A histidine in a loop of YqeC, a selenium-dependent hydroxylase accessory protein from Oscillospiraceae, sits at the heart of this site, with the leucines and phenylalanines of a 65-residue minibinder gathered around it.

The target sequence is: MKLAPLLKIEKGVTAIIGSGGKTTLLRTLSGELPGRVLLCTSTHFQGYADLPTVLDPTEADLRKALAAHPIVCAAGRSPTGKLVDCGLPYETLADLADFVLVEADGSRRRPLKAHALHEPVIPLCTRQVICVVGLSGLHRPVSEVVHRPELFCPLVGCTPEDEATPERVARALVQEHLADTYFLNQAESSSALQDAKIIASHLKPQGSSVVAGSQWEKSYCVL

The starting binder is: MSPLRFQLERLQDKIRVFFRGEIFEMSFEDFRKMLYDRGLDEFIKAFGFKSIDEFYEELKDRLLN

Computed backbone of the complex, before any changes:
Amino acid sequence: MKLAPLLKIEKGVTAIIGSGGKTTLLRTLSGELPGRVLLCTSTHFQGYADLPTVLDPTEADLRKALAAHPIVCAAGRSPTGKLVDCGLPYETLADLADFVLVEADGSRRRPLKAHALHEPVIPLCTRQVICVVGLSGLHRPVSEVVHRPELFCPLVGCTPEDEATPERVARALVQEHLADTYFLNQAESSSALQDAKIIASHLKPQGSSVVAGSQWEKSYCVL
Amino acid sequence: MSPLRFQLERLQDKIRVFFRGEIFEMSFEDFRKMLYDRGLDEFIKAFGFKSIDEFYEELKDRLLN
């Protein structure tokens, strides 16, 4: 089953934020989407060892790489040697490829997060923002499963020792209101799917689209 | 109710900012000055920073380093 049609991925720039499977989501979508795909970051990422990567590219460099490969990574090199924003305007990237997928924040490998004031870093020409939520974090202490618990707790009215319930996670997502579409990842049990439905019931009144599923099982449903 | 926040985008050595319905493009130094000129100290502290300068340095690190 393909995820990209359920998320209604459109040509142009798509920003991926949140936690609990963003790296996997970019890779999953890049393999499903019809046409040329650029993968990049507005902050930092490690890249993809199995994909051609153009460092500090010119427009001509990317045009050449995309002529040879359907999926290309574009990145700059920071003074510390990390892969960062590639330096070209996102409008330019959107002219070169059919889809530009942007990793737009970090999660410190936690399944849930709140966002700092400097996060996410979303280009203005972005057509769609997708927020990934890792359901494996639910019903565990906020201090263990939430990146930036010091921001999460005041946002929802809890302590770090409280559990990350579906209601608390939903409240954080509603209050932040950062995305058009939510992918509730790691829906790998009937109880996880019930939790996903609770979260969706809070997001859908805002006009948000919600998809739940497992990228591991390749099983998805629109909620 | 969701708090207003910055939407930020790096443009080489400049920053593009959407904030409270307005779009700005400015140098990083002018962005720092704007934070002071608009009196955003308490807004930034509400997000867990000690000061405008702490936020500004973390933002620069996130976008440039």

All structures and binding effects described here are predicted by computation, not measured in a laboratory.

That histidine is the target's H118. Binder side chains cover it and its neighbour L117, while the binder's first strand hydrogen-bonds to the target backbone at I122 and L124. Each round tests a mutation against the running best, initially the starting binder.

## Round 1: F6K

How would you describe the impact of F6K on binding? Negative, according to the prediction. The binder's loop residue F6 rests against target L117, whereas the lysine variant cannot be placed reliably. A charged side chain is probably a poor partner for that greasy leucine.

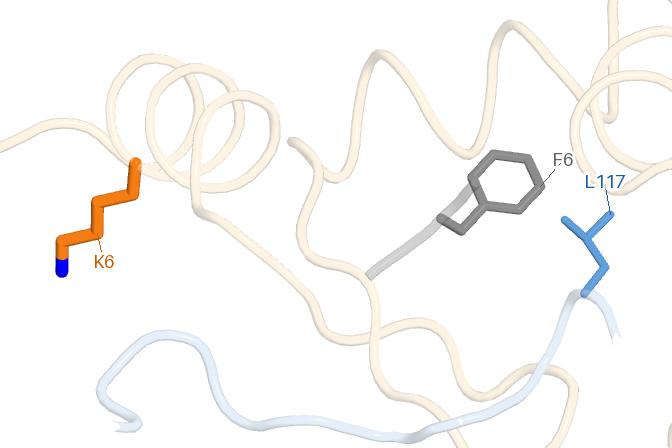
F6K is overlaid on the earlier pose beside target L117, with the old side chain gray, the new one orange and the target blue. The close-ups each come from a single predicted structure, whose polar contacts are dashed; the text counts only contacts that most of the models share.

## Round 2: R16H

Does R16H strengthen the binder's hold on the target? No, predicted binding gets weaker. From the binder's second strand, R16 forms a salt bridge with target E91 and leans on L124. With histidine, the binding arrangement is uncertain. Shorter and mostly uncharged, it probably cannot keep the bridge.

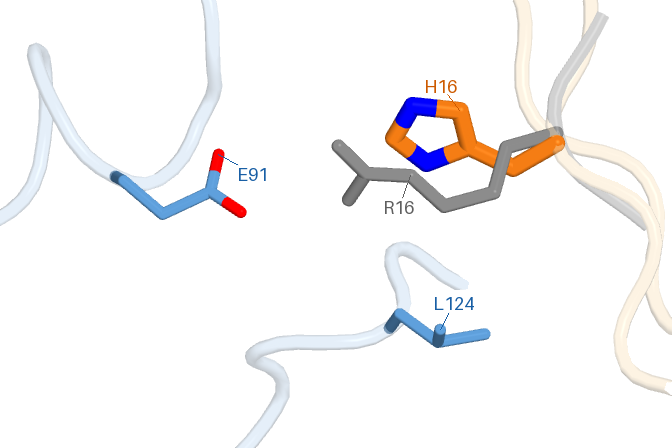
R16H is overlaid on the earlier pose, with target E91 and L124.

## Round 3: R16I

Does R16I do anything to binding at all? Yes, it is predicted to weaken it, again leaving no dependable pose. Isoleucine could in principle suit target L124, but offers E91 no charge. Both replacements suggest that arginine's reach and positive tip matter.

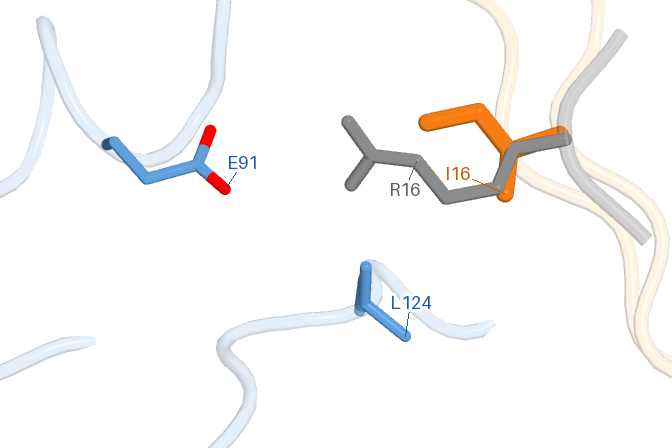
R16I is shown with target E91 and L124.

## Round 4: F6Y

Is F6Y deleterious to binding? Yes, it is computed to be. Tyrosine keeps the ring that meets target L117, yet the binder's placement becomes unclear. As with lysine, added polarity may be unwelcome here. The starting binder remains the running best.

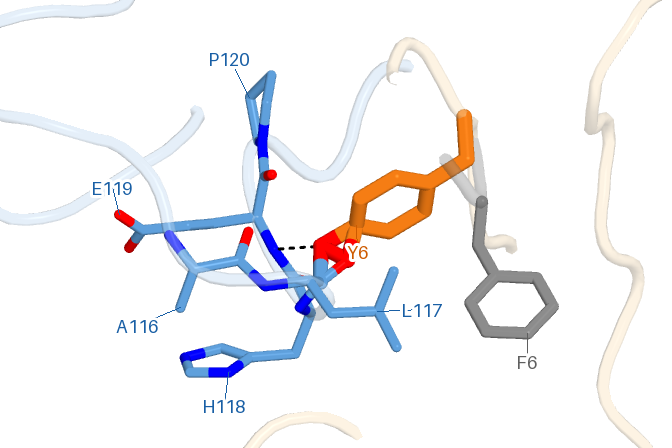
F6Y appears beside the target loop from A116 to P120.

## Round 5: F43H

What impact does F43H have on binding? A positive one, the prediction says, and it is carried forward. In the binder's second helix, F43 lies against target L117, which histidine only grazes. Meanwhile, binder M1 gains contact with target L178. The smaller, more polar ring may let the binder settle differently, though the local contact alone does not explain the gain.

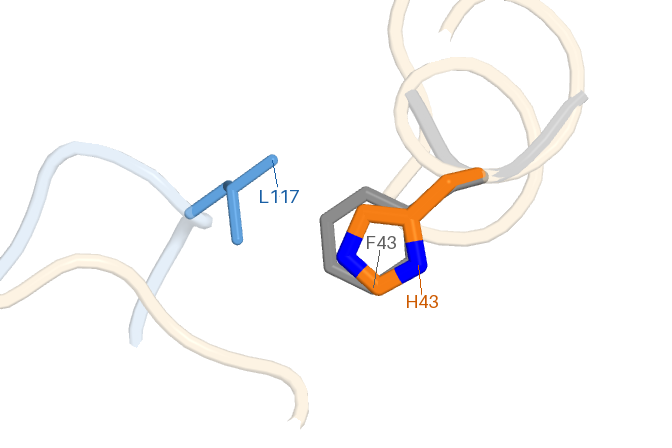
F43H is shown with target L117.

## Round 6: N65L

Does N65L tighten the binder's grip? No, modelled binding gets far weaker. N65, the binder's last residue, hydrogen-bonds through its backbone to target H44, and the leucine variant has no trustworthy placement. Leucine has the same backbone, so that bond does not readily explain the loss.

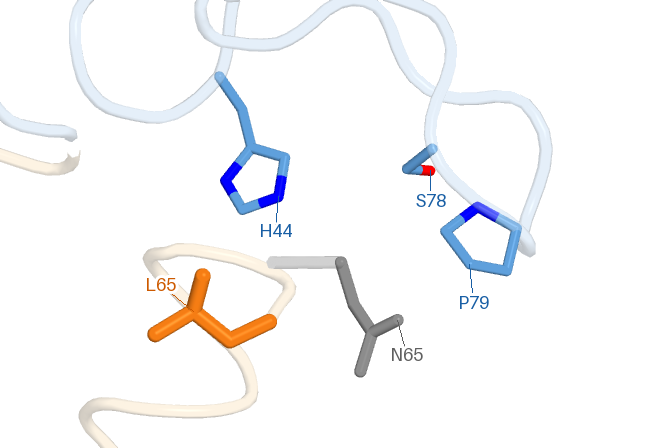
N65L is overlaid on the earlier pose near target H44, S78 and P79.

## Round 7: N65D

Does the subtler N65D affect binding at all? Yes, it greatly weakens predicted binding. Aspartate nearly matches asparagine in shape, yet the pose that brings this residue to target H44 is no longer assured. Since both a greasy and an acidic replacement fare badly, the neutral amide may be what suits this end of the binder.

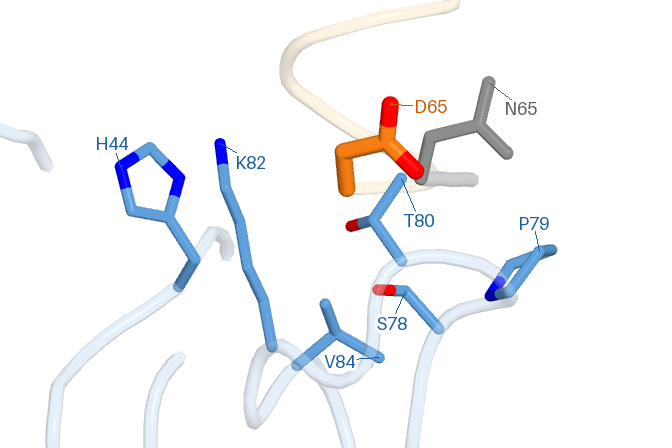
N65D is shown with target H44, S78, P79, T80, K82 and V84.

## Round 8: Q12G

Is Q12G deleterious to binding? No, it is predicted to be advantageous, and it joins F43H in the running best. The binder's loop residue Q12 only brushes target G87. Glycine makes no lasting contact, and binder R5 stops resting on target H115. Nothing in these contacts explains the gain, but glycine may ease the turn between the binder's strands.

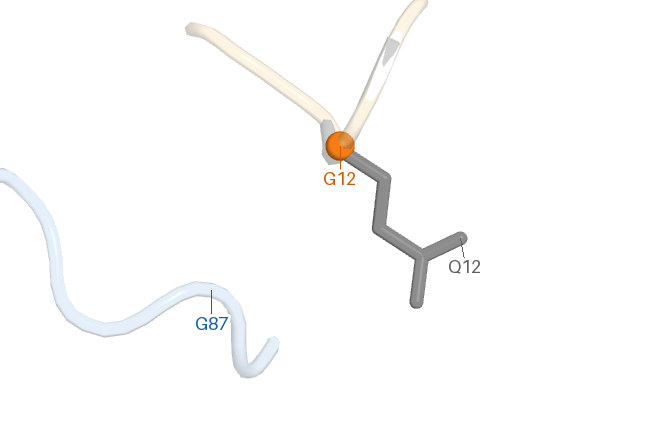
Q12G is shown with target G87.

## Round 9: L4N

How would you describe the effect of L4N? Negligible, by the computation. Leucine and asparagine alike only skim target L117 from this binder loop, so there is probably little to gain or lose. L4 stays.

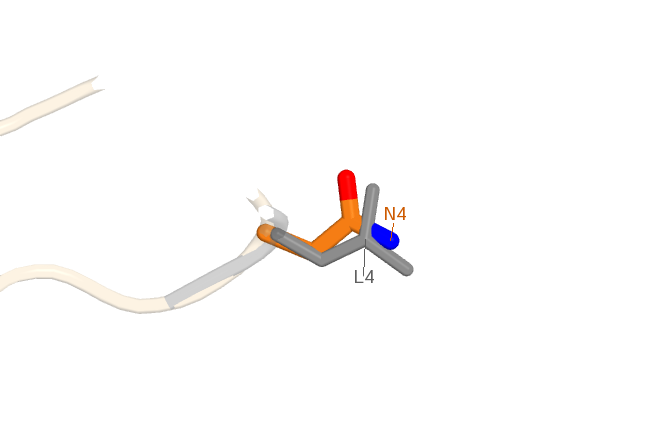
L4N is shown with no target residue close enough to draw.

## Round 10: E9F

Does E9F strengthen the binder's hold? No, binding is expected to be far weaker. In the binder's first strand, E9 sits near the like charge of target E91, which makes replacing it look attractive. But it also contacts target P123 and hydrogen-bonds to the backbone of L124. The phenylalanine variant finds no convincing pose, perhaps because a bulky nonpolar ring disrupts that arrangement.

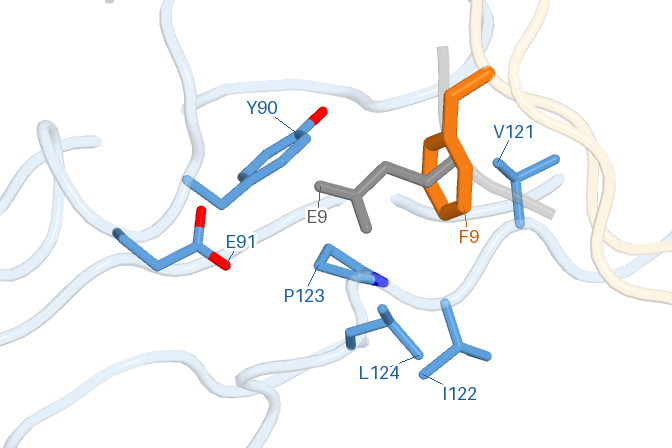
E9F appears with target Y90, E91 and V121 through L124.

## Round 11: F47N

Does F47N do anything to binding? Yes, it strengthens it in the prediction, and it is kept. Like phenylalanine, asparagine touches target L117 from the binder's second helix, but the surroundings shift. Binder F6 gains a backbone-to-backbone hydrogen bond with L117, binder H43 settles against the same leucine, and binder R5 again rests on target H115.

In exchange, binder M1, R5 and Q7 lose packing against target L178, L117 and I122, respectively. A smaller residue plausibly lets the target loop seat more snugly.

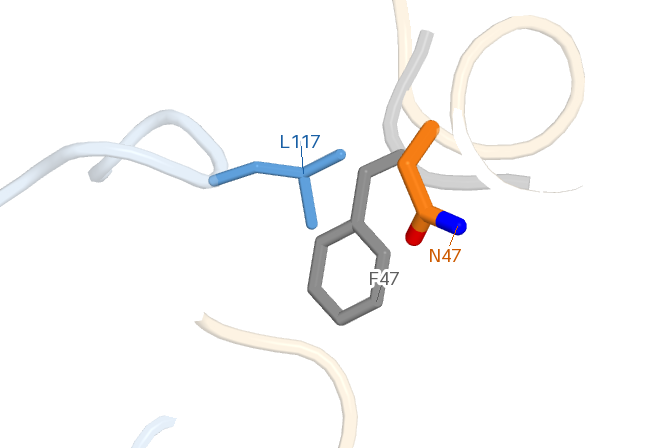
F47N is shown with target L117.

## Round 12: L63F

Is L63F harmful to binding? No, it is computed to be neutral. Either side chain reaches target V121 from the binder's third helix, although with phenylalanine, binder R62 loses contact with target H118. Extra hydrophobic bulk seems tolerated but unrewarded, and L63 stays.

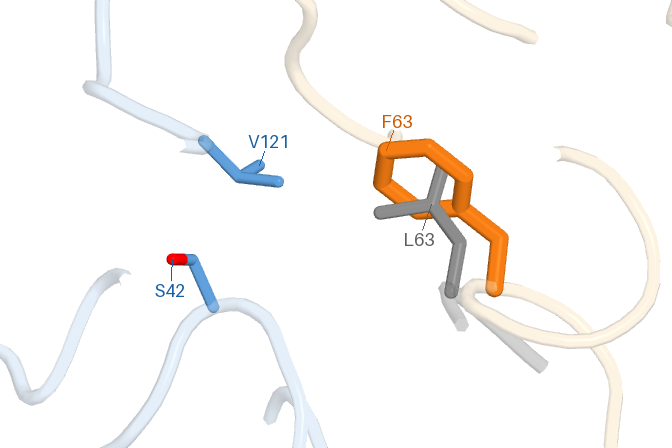
L63F is shown with target S42 and V121.

## Round 13: Q7R

What is the impact of Q7R on binding? Strongly negative, as modelled. In the binder's first strand, Q7 hydrogen-bonds to the backbone of target I122. Arginine keeps that bond, adds another to the P123 backbone and lies against I122, while binder M1 loses touch with target P120. These contacts do not account for so large a drop, a reminder that a busier interface need not be a better one.

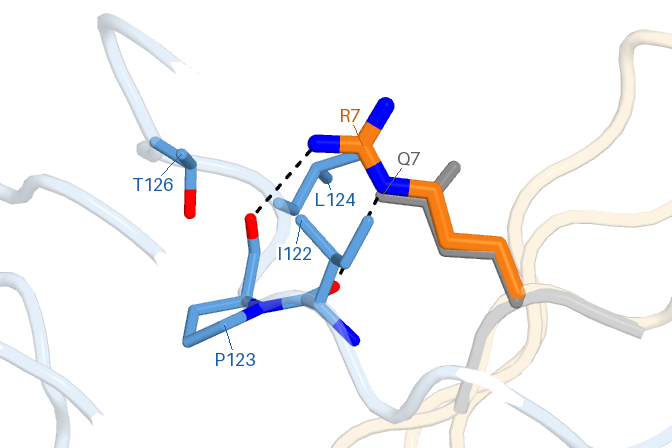
Q7R appears with target I122, P123, L124 and T126.

## Round 14: G12W

Does G12W help the binder hold on? No, predicted binding gets much weaker. Glycine lies at the very edge of contact with target G87, and with tryptophan the complex cannot be modelled with confidence. Glycine thus outranks both glutamine and tryptophan, suggesting that this binder loop favours flexibility or little bulk.

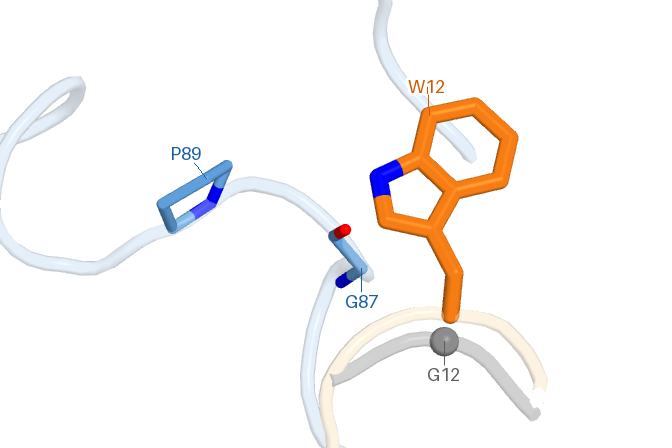
G12W is overlaid on the earlier pose near target G87 and P89.

## Round 15: R62L

Does R62L change binding at all? Yes, it is predicted to strengthen it, and it enters the running best. In the binder's third helix, R62 touches target T43 and H118 and forms a salt bridge with E119, but also sits near the target's positive K113 and R148. Leucine nestles against target T43, H118, E119 and V121, while binder E58 loses contact with H118. Better packing and relief from repulsion probably outweigh the lost bridge.

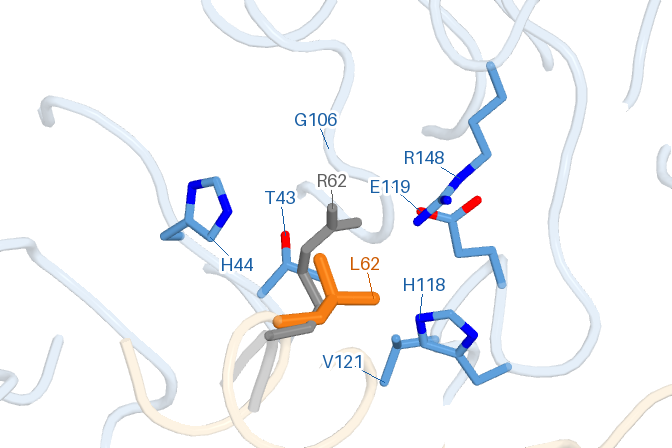
R62L is shown among target T43, H118, E119, V121 and R148.

## Round 16: L62I

Is L62I deleterious to binding? Yes, in the prediction it is. Of leucine's target partners, isoleucine keeps only T43. Binder E58 now touches and hydrogen-bonds to target H118, and the backbone of binder N65 bonds to target H44, but these gains do not compensate. Branching nearer the backbone, isoleucine probably fits the space less well, and L62 stays.

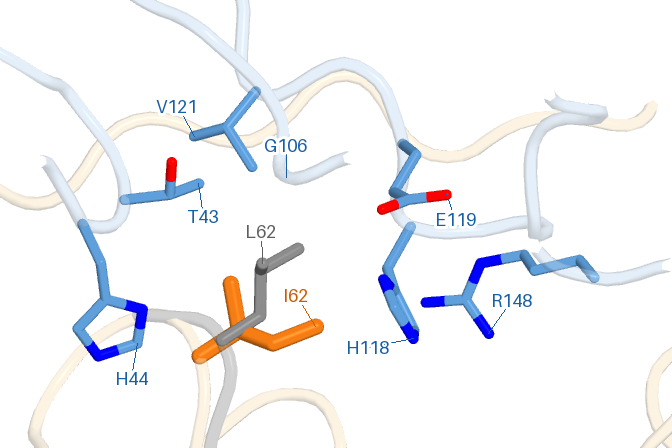
L62I is shown among target T43, H118, E119, V121 and R148.

## Round 17: L4N

How would you describe the impact of L4N on the updated running best? Negligible once more, by prediction. Either side chain makes only glancing contact with target L117, and the mutation is not kept.

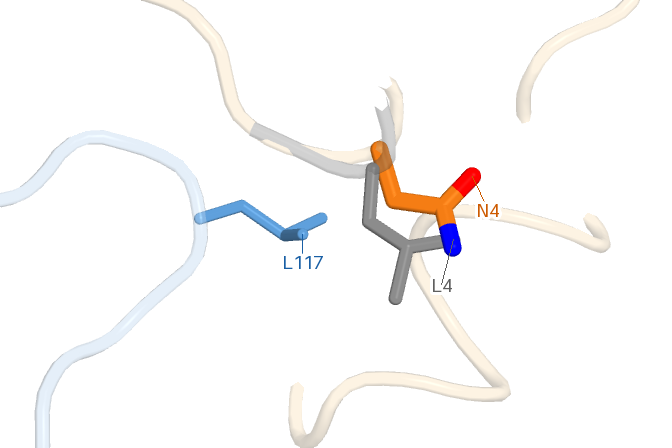
L4N is shown with target L117.

## The overall best and what the target wants

The overall best design carries Q12G/F43H/F47N/R62L. It is predicted to bind far better than the start, with a confidently modelled interface.

Its sequence is: MSPLRFQLERLGDKIRVFFRGEIFEMSFEDFRKMLYDRGLDEHIKANGFKSIDEFYEELKDLLLN

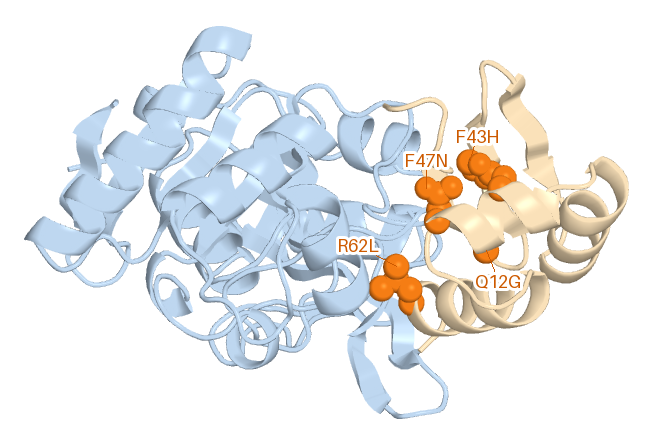
The final complex shows the target in pale blue and the binder in pale orange, with side chains that differ from the start as orange spheres.

The predictions favour a hydrophobic cradle for target L117 and H118, built from binder F6, L8, F49, F55 and L59, with smaller, polar residues at positions 43 and 47. Leucine is preferred over arginine or isoleucine at binder position 62, while position 63 can cover target V121 with leucine or phenylalanine.

Around that core, the modelled interface is polar. Binder R5, Q7 and E9 hydrogen-bond to the target backbone, and binder R5, R16 and E58 form salt bridges with target E176, E91 and R148, respectively. Glycine is favoured at binder position 12, and asparagine at 65 for reasons the contacts leave unclear, while position 4 accepts leucine or asparagine.

In the binder, the predictions argue against adding polarity at position 6 or giving up the arginine at 16. They argue most strongly against arginine at 7, large aromatic rings at 9 or 12, and leucine or aspartate at 65.